# Mutations in a minibinder against a CheW-like domain

The binder covers a surface of β-strands and adjoining loops on a CheW-like domain-containing protein from a Chloroflexota bacterium. Prolines and aromatic side chains lie across this surface, along with several arginines and lysines. The 81-residue binder meets it with an N-terminal loop and two helices.

Target: METETEHFVEAPPILEAPPEPETPRSTGVLVEIVMDSFRVRGELFAPGVPRRLVDILNVNDMTYYTMNSGTLDDPLNPEAETKAFDVIQLDRSGILFAITRGEVHKPDPFEVVRKKPVPSIVVLPGYEATGYLHLMPEADPKLVPIVSDHHFVPFTNVIVTADKGRAQVWREPLLIVNMARALFYGKPTGESI

Starting binder: MSRFRLLDYESPEEFRRDNRQAYAEFGDFADFARDLFAAEAEAMGVELDLERRPGESDDEYVDRLIEEGFEKFTEAAERAA

Structure prediction before any mutation:
């Protein structure tokens, strides 16, 4: 008779949930995130104050990210089916690059370390990107793939080439590149006049 | 595949429009533009006047960088041809 026991373990802390104060709200960033064989689009969860995408991705203790109400598709085949999900979780190590697509949060100037743009070529699984990689002013470009404490690096004025049997080429003003996934990094030789 | 070059922009307006998102991520557009043009000038072996002039607004500074850069980058590219 009283047998339908809800799993008590799933309800225990509920009894300790007093009314929550209306304080810190999580803020999300509308993004596109490209993985080896698919793209997700949606709002990347970011607790606390609004932050740049690069700062969200570089949080040290993160091993995966959560997106609310996102979609999955093939970035190289617009005719493929787009699938919708209420929640998506992404492995940090699977990200190739990410793009902010919504309104961009303007950082507090005191939170931004000024970086030096370096003309660069980065090859990722299935993609080649050329543009300006933004590095610490004292960084040695010969060591960037090896020595970065941050895996995600801003890459601007980028031309992306995808090579999956039908090369696609497009421009992105800003990519956040996962340098841990880079198969090749090169600083092009300056053209001799 | 050749990299995108700054002289591939046709106008100051195109540069500003294309880089609006990057501007927001870097906090100061004039500093972003200065650093970008400095990097391109180094890559092409060109000298640019990178100093801000007294009283020069951000918009005036960026426009001057683009105008000077387009002129000098084009000249450098034509000599190499």
């Amino acid at each position: 008779m009283e047998t339908e026991t809800e799993h008590f373990v799933e309800a225990p802390p509920i009894l300790e949930a007093p009314p929550e104060p209306e304080t810190p709200r999580s803020t999300g960033v509308l993004v596109e995130i490209v993985m080896d064989s698919f793209r997700v689009r949606g709002e990347l969860f970011a607790p606390g104050v609004p932050r740049r995408l690069v700062d969200i991705l570089n949080v040290n203790d993160m091993t995966y990210y959560t997106m609310n109400s996102g979609t999955l598709d093939d970035p190289l085949n617009p005719e493929a089916e787009t699938k919708a999900f209420d929640v998506i979780q992404l492995d940090r190590s699977g990200i190739l690059f990410a793009i902010t697509r919504g309104e961009v949060h303007k950082p507090d100037p005191f939170e931004v370390v000024r970086k030096k743009p370096v003309p660069s070529i980065v090859v990722l699984p299935g993609y080649e990107a050329t543009g300006y990689l933004h590095l610490m002013p004292e960084a040695d470009p010969k060591l960037v793939p090896i020595v970065s404490d941050h895996h995600f690096v801003p890459f601007t004025n980028v031309i992306v080439t995808a090579d999956k049997g039908r090369a696609q080429v497009w421009r992105e003003p800003l990519l956040i590149v996962n340098m841990a996934r880079a198969l090749f990094y090169g600083k092009p030789t300056g053209e001799s006049i | 595949m050749s990299r995108f070059r700054l002289l591939d922009y046709e106008s100051p307006e195109e540069f500003r429009r294309d880089n609006r998102q990057a501007y927001a991520e870097f906090g100061d557009f004039a500093d972003f533009a200065r650093d970008l043009f400095a990097a391109e000038a180094e890559a092409m072996g060109v000298e640019l006047d990178l100093e801000r002039r007294p009283g020069e607004s951000d918009d005036e500074y960026v426009d001057r960088l683009i105008e000077e850069g387009f002129e000098k980058f084009t000249e450098a590219a034509e000599r190499a041809a």

All structures and binding outcomes here come from computation, not experiment. Each mutant is compared with the template, the best design up to that point. Mutations are always in the binder.

## 1. Ala22Ile

Ala22, in helix 1, grazes target Thr156, Pro173 and Leu174. Isoleucine gives a predicted loss and is not kept. The mutant cannot be placed reliably on the target, so the cause is uncertain, but a branched side chain may be too bulky here.

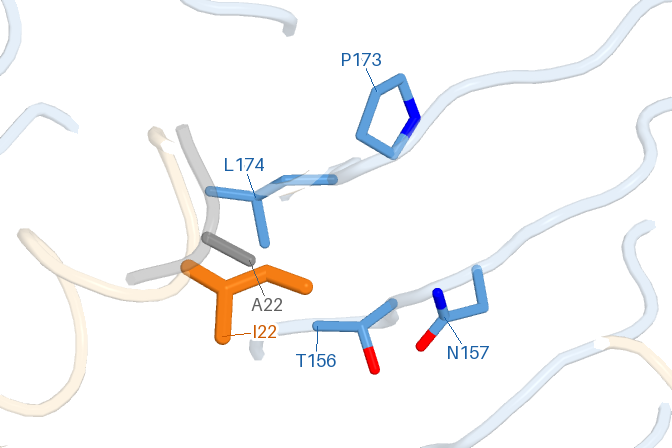
Ala22Ile near target Thr156, Asn157, Pro173 and Leu174, with the old side chain gray, the new one orange and target residues blue. These views use one predicted model apiece and draw its polar contacts as dashes; the text goes by what most predictions agree on, which may be fewer bonds.

## 2. Ala43Leu

In helix 2, Ala43 only just reaches target Pro119 and Gly190. Computed binding goes up, and this mutant becomes the template. Leu43 rests against both residues, probably filling nonpolar space that alanine leaves open. Binder Phe4 also trades target Ile159 and Arg171 for Thr130 and Pro188, while binder Arg3 loses its hydrogen bond to target Tyr132.

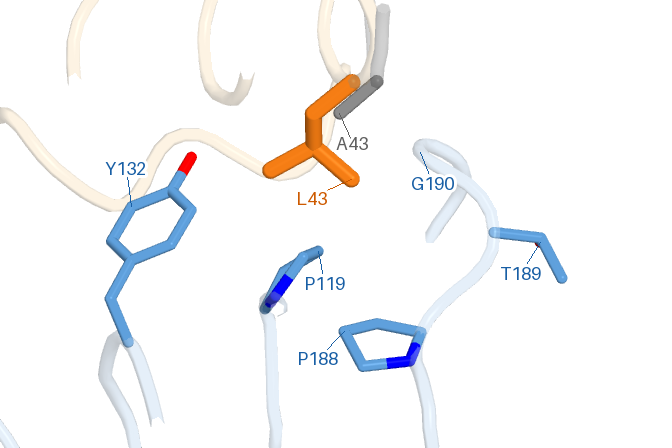
Ala43Leu with target Pro119, Tyr132, Pro188, Thr189 and Gly190.

## 3. Leu7Ile

Leu7, in the N-terminal loop, lies against target Tyr132 and Asn157. Predicted affinity decreases, so leucine stays. Ile7 makes no lasting contact, and binder Phe4 leaves target Thr130 and Pro188 for Tyr132 and Asn157. Branching closer to the backbone may alter how the loop sits.

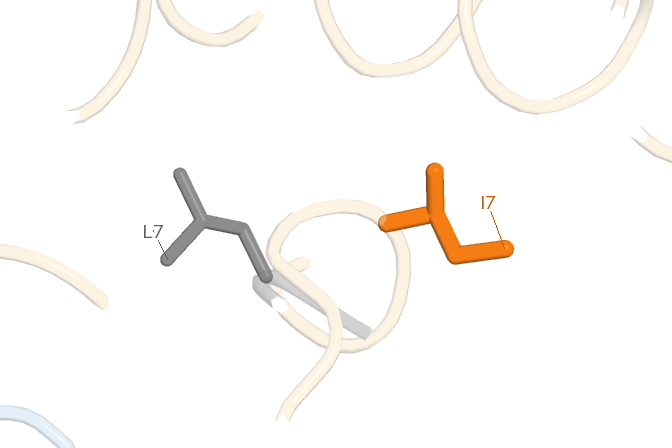
Leu7Ile, with the old binder overlaid on the new pose and no target residue near enough to draw.

## 4. Arg3Leu

Arg3, in the same loop, brushes target Gly190 and Glu191. The result is a predicted loss, and the template is unchanged. Leu3 lies against target Pro188, and binder Phe4, Ala39 and Glu40 also add packing. These contacts do not explain the loss.

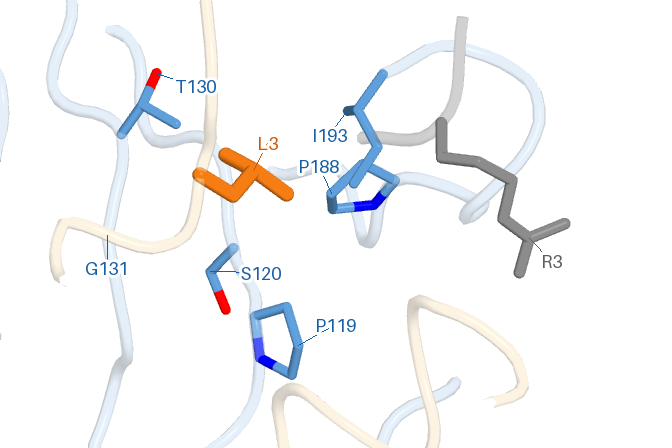
Arg3Leu, with the old binder overlaid on the new pose, near target Pro119, Thr130, Pro188 and Ile193.

## 5. Tyr23Asp

In the template, Tyr23 of helix 1 has no persistent contact with the target. Aspartate brings a predicted gain and is carried forward with Leu43. Asp23 forms a salt bridge with target Lys106, and binder Asp18 gains one with target Arg171. An acid probably suits the nearby lysine better than an unengaged aromatic ring does.

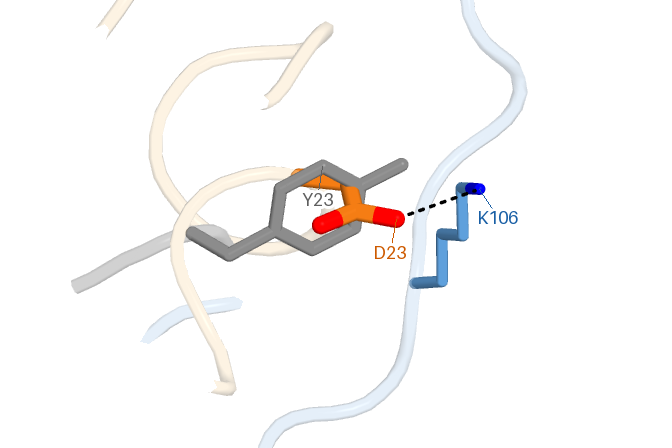
Tyr23Asp beside target Lys106.

## 6. Glu25Tyr

Glu25, in helix 1, makes a backbone hydrogen bond to target Arg52 and rests on Leu174. Computed binding is essentially unchanged, and glutamate is retained. Tyr25 contacts target Arg52, Val54, Val104, Leu174 and Ile176 and hydrogen-bonds to the backbone of Leu53. The wider packing may only offset the loss of an acid near the arginine.

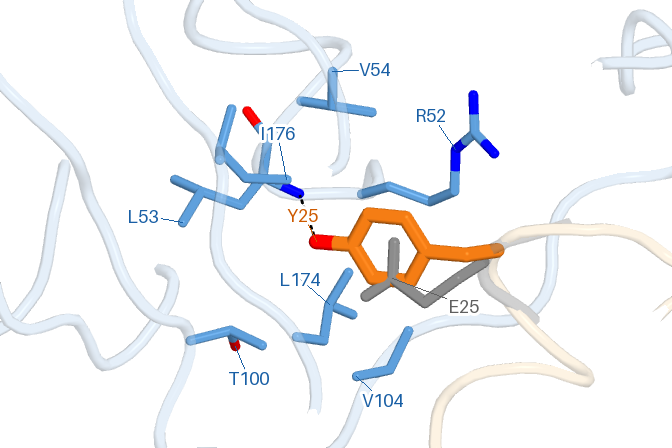
Glu25Tyr among target Arg52, Leu53, Val54, Val104, Leu174 and Ile176.

## 7. Asp35Leu

Asp35, in helix 2, forms a salt bridge with target Arg114 and lies against Pro117. Predicted affinity decreases sharply, and the mutation is dropped. Leu35 touches both residues but cannot pair with the arginine's charge. A new hydrogen bond from binder Tyr9 to target Arg171 apparently does not compensate.

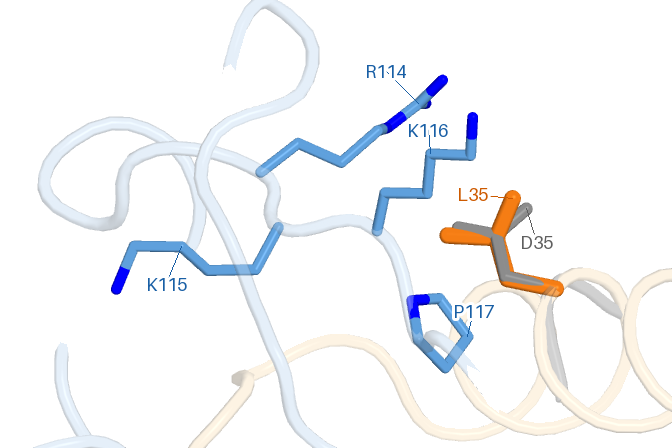
Asp35Leu beside target Arg114, Lys115, Lys116 and Pro117.

## 8. Asp35Asn

Asparagine is a neutral counterpart of Asp35, the partner of target Arg114 and Pro117. Computed binding goes down, though less than with leucine, so aspartate remains. Asn35 keeps the proline contact but loses the salt bridge. Together, the two mutants suggest that the negative charge matters and polarity replaces it only in part.

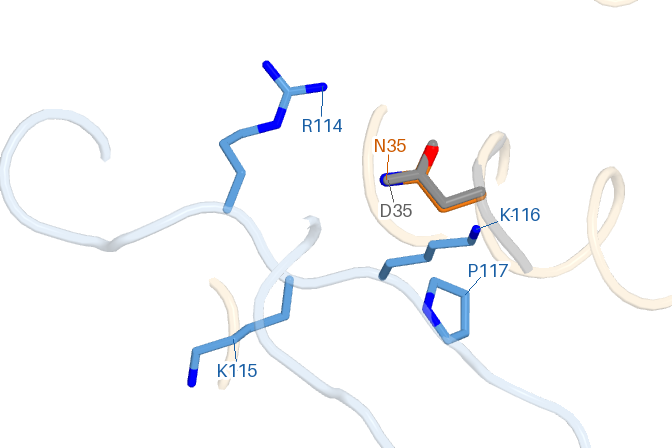
Asp35Asn with target Arg114, Lys115, Lys116 and Pro117.

## 9. Leu36Trp

Leu36, in helix 2, sits against the ring of target Tyr132. Tryptophan produces a large predicted loss and is set aside. Trp36 still touches Tyr132 and adds packing and a hydrogen bond with target Asn157, while binder Gln21 leaves target Val104. The bulky ring may disturb the fit elsewhere.

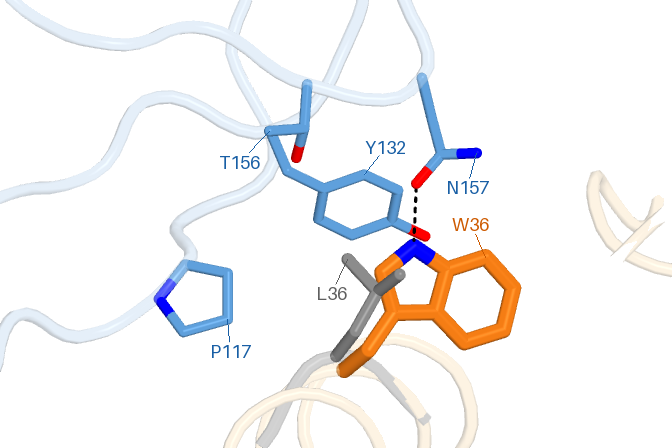
Leu36Trp among target Pro117, Tyr132, Thr156 and Asn157.

## 10. Glu40Asp

One helical turn along, Glu40 both touches and hydrogen-bonds to target Tyr132. Predicted affinity decreases, and the template stands. Asp40 preserves both interactions, but the salt bridge from binder Asp18 to target Arg171 disappears. The contacts offer no clear explanation, although a shorter side chain may reach the tyrosine less comfortably.

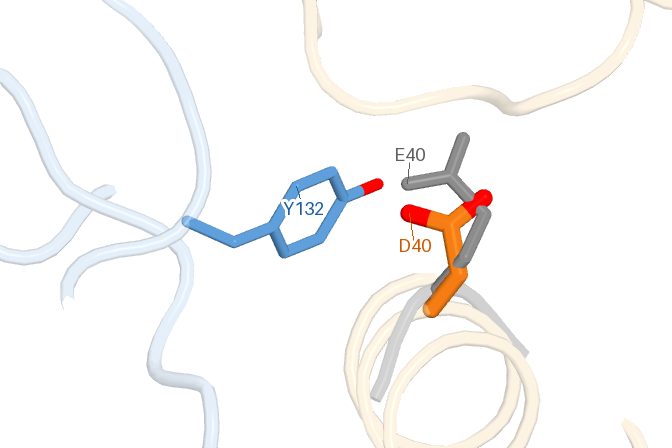
Glu40Asp beside target Tyr132.

## 11. Ala39Leu

Ala39, in helix 2, nestles against target Pro117 and Tyr132. Computed binding goes down steeply, so alanine is kept. Leu39 retains these contacts and adds target Pro119, but binder Glu40 no longer lies against Tyr132. The space probably suits a small side chain, with leucine crowding its neighbor.

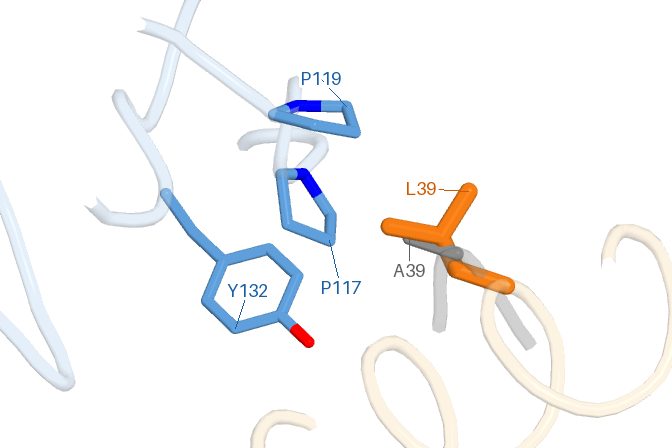
Ala39Leu against target Pro117, Pro119 and Tyr132.

## 12. Glu25Arg

This mutation reverses the charge of Glu25, which contacts target Arg52 and Leu174. A large predicted loss leaves the template as it is. The binder adopts a different pose, with Arg25 forming a salt bridge to target Glu172 but lying near the like-charged Arg101. Since neutral tyrosine is tolerated, repulsion from target Arg52 in the original pose is a plausible cause.

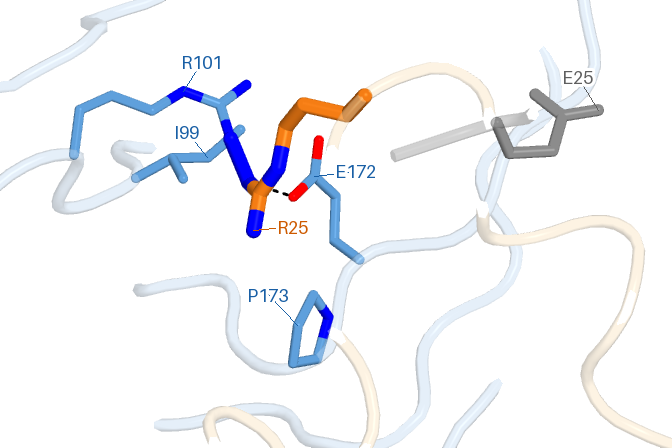
Glu25Arg, with the old binder overlaid on the new pose, near target Ile99, Arg101, Glu172 and Pro173.

## 13. Leu36Asn

A polar amide replaces Leu36, which leans on target Tyr132. Predicted affinity decreases greatly, and leucine is retained. No dependable pose emerges, so the new contacts are unknown. Removing a hydrophobic partner for the tyrosine ring is a likely cause.

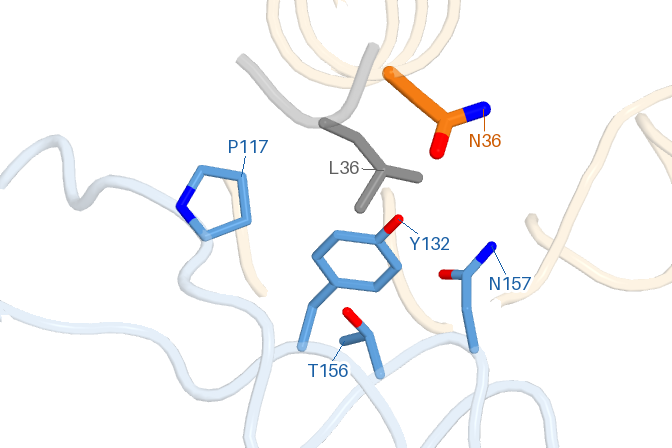
Leu36Asn near target Pro117, Tyr132, Thr156 and Asn157.

## 14. Leu36Gln

Glutamine puts a longer amide in place of Leu36 at target Tyr132. Computed binding goes down markedly, and the template again stays. Gln36 hydrogen-bonds to the tyrosine, but the binder shifts and loses links to target Val104, Asn157 and Arg171. With the tryptophan and asparagine results, this suggests a need for a medium-sized nonpolar residue.

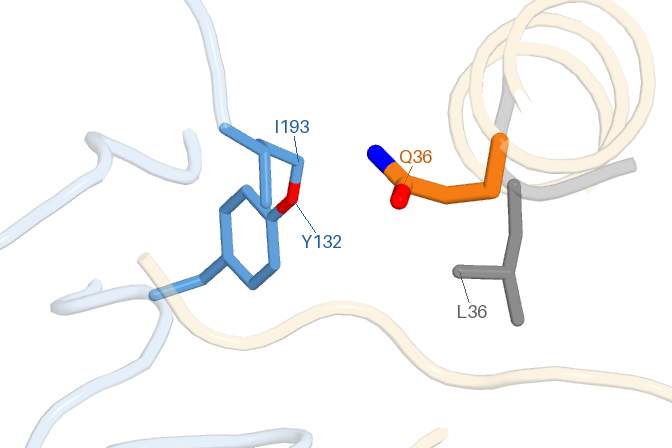
Leu36Gln, with the old binder overlaid on the new pose, near target Tyr132 and Ile193.

## 15. Leu6Val

Leu6, in the N-terminal loop, makes no consistent target contact in the template. Valine gives a predicted loss and is not adopted. Val6 only skims target Tyr132, and binder Gln21 loses contact with target Val104. The cause is unclear, though β-branching may disfavor the loop's shape, as it may at position 7.

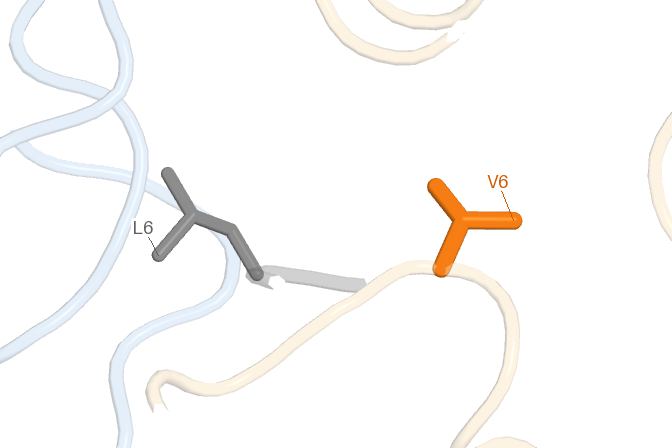
Leu6Val, with the old binder overlaid on the new pose and no target residue within drawing range.

## 16. Glu40Gln

Glutamine keeps the length but removes the charge of Glu40, which lies against and hydrogen-bonds to target Tyr132. Predicted affinity increases, making this the new template. Gln40 maintains both interactions, and binder Phe4 gains contacts with target Pro119, Gly131 and Tyr132. A neutral amide with enough reach may suit this partly nonpolar site better than either acid. The Asp18 salt bridge to target Arg171 disappears here too, so its loss alone is unlikely to explain the Glu40Asp result.

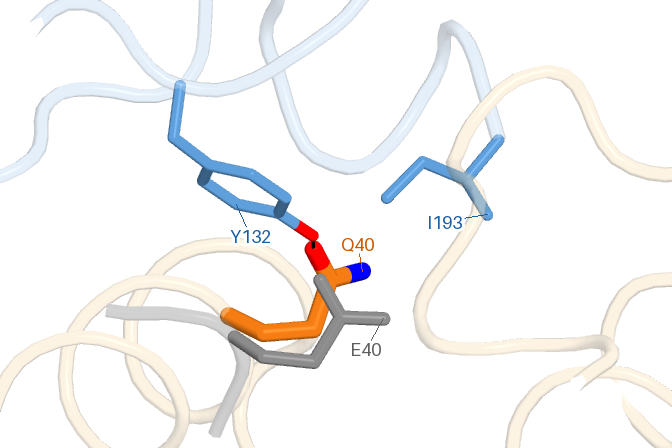
Glu40Gln with target Tyr132 and Ile193.

## 17. Leu43Arg

Leu43 now sits among target Pro119, Pro188, Thr189 and Ile193. Arginine causes a large predicted loss and is discarded. Arg43 finds no stable contact, and binder Leu36 and Gln21 lose touch with target Pro117 and Val104, respectively. This largely nonpolar patch probably accommodates leucine better than either a charged group or a small alanine.

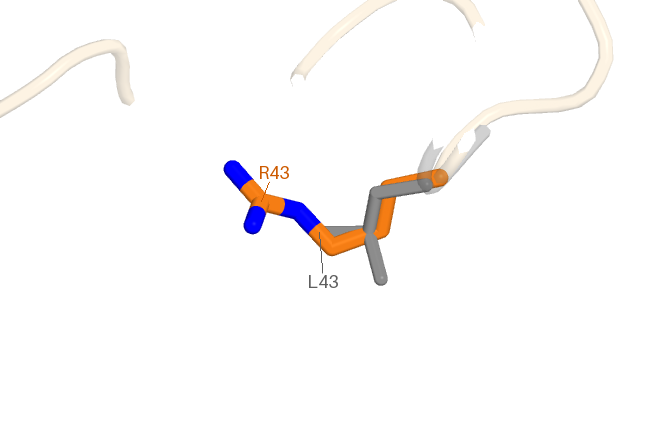
Leu43Arg, with the old binder overlaid on the new pose and no target residue close enough to appear.

## The final design

The best design is Tyr23Asp/Glu40Gln/Ala43Leu, with a large predicted gain over the start and a confidently modelled interface.

Final binder: MSRFRLLDYESPEEFRRDNRQADAEFGDFADFARDLFAAQAELMGVELDLERRPGESDDEYVDRLIEEGFEKFTEAAERAA

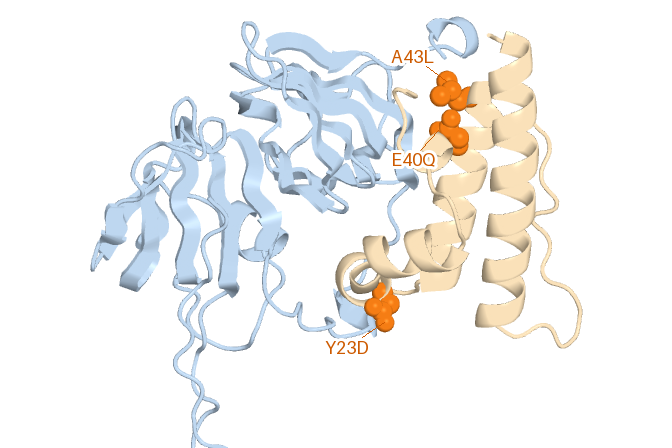
The whole final complex, with the target pale blue, the binder pale orange and side chains that differ from the start as orange spheres.

## What this target wants from a binder

Along helix 2, the predictions favor close complementarity to the target's prolines and Tyr132. Binder Leu36 lies on target Pro117 and Tyr132, the small Ala39 on Pro117 and Pro119, and Leu43 on the patch from Pro119 to Ile193. Binder position 40 does best with glutamine, which hydrogen-bonds to target Tyr132. Aromatic packing by binder Phe4, Phe26 and Phe32 extends the interface, although these positions are untested.

Near the target's basic loops, the predictions favor aspartate at binder position 35, opposite Arg114. They also favor it at position 23, although its salt bridge to target Lys106 is not evident in the final complex. Binder position 25 accepts glutamate or tyrosine.

The predictions disfavor added bulk at binder positions 22, 36 and 39, amides at 36, arginine at 25 or 43, a neutral residue at 35 and aspartate at 40. In the N-terminal loop, they favor keeping Arg3 and avoiding β-branched replacements for Leu6 and Leu7.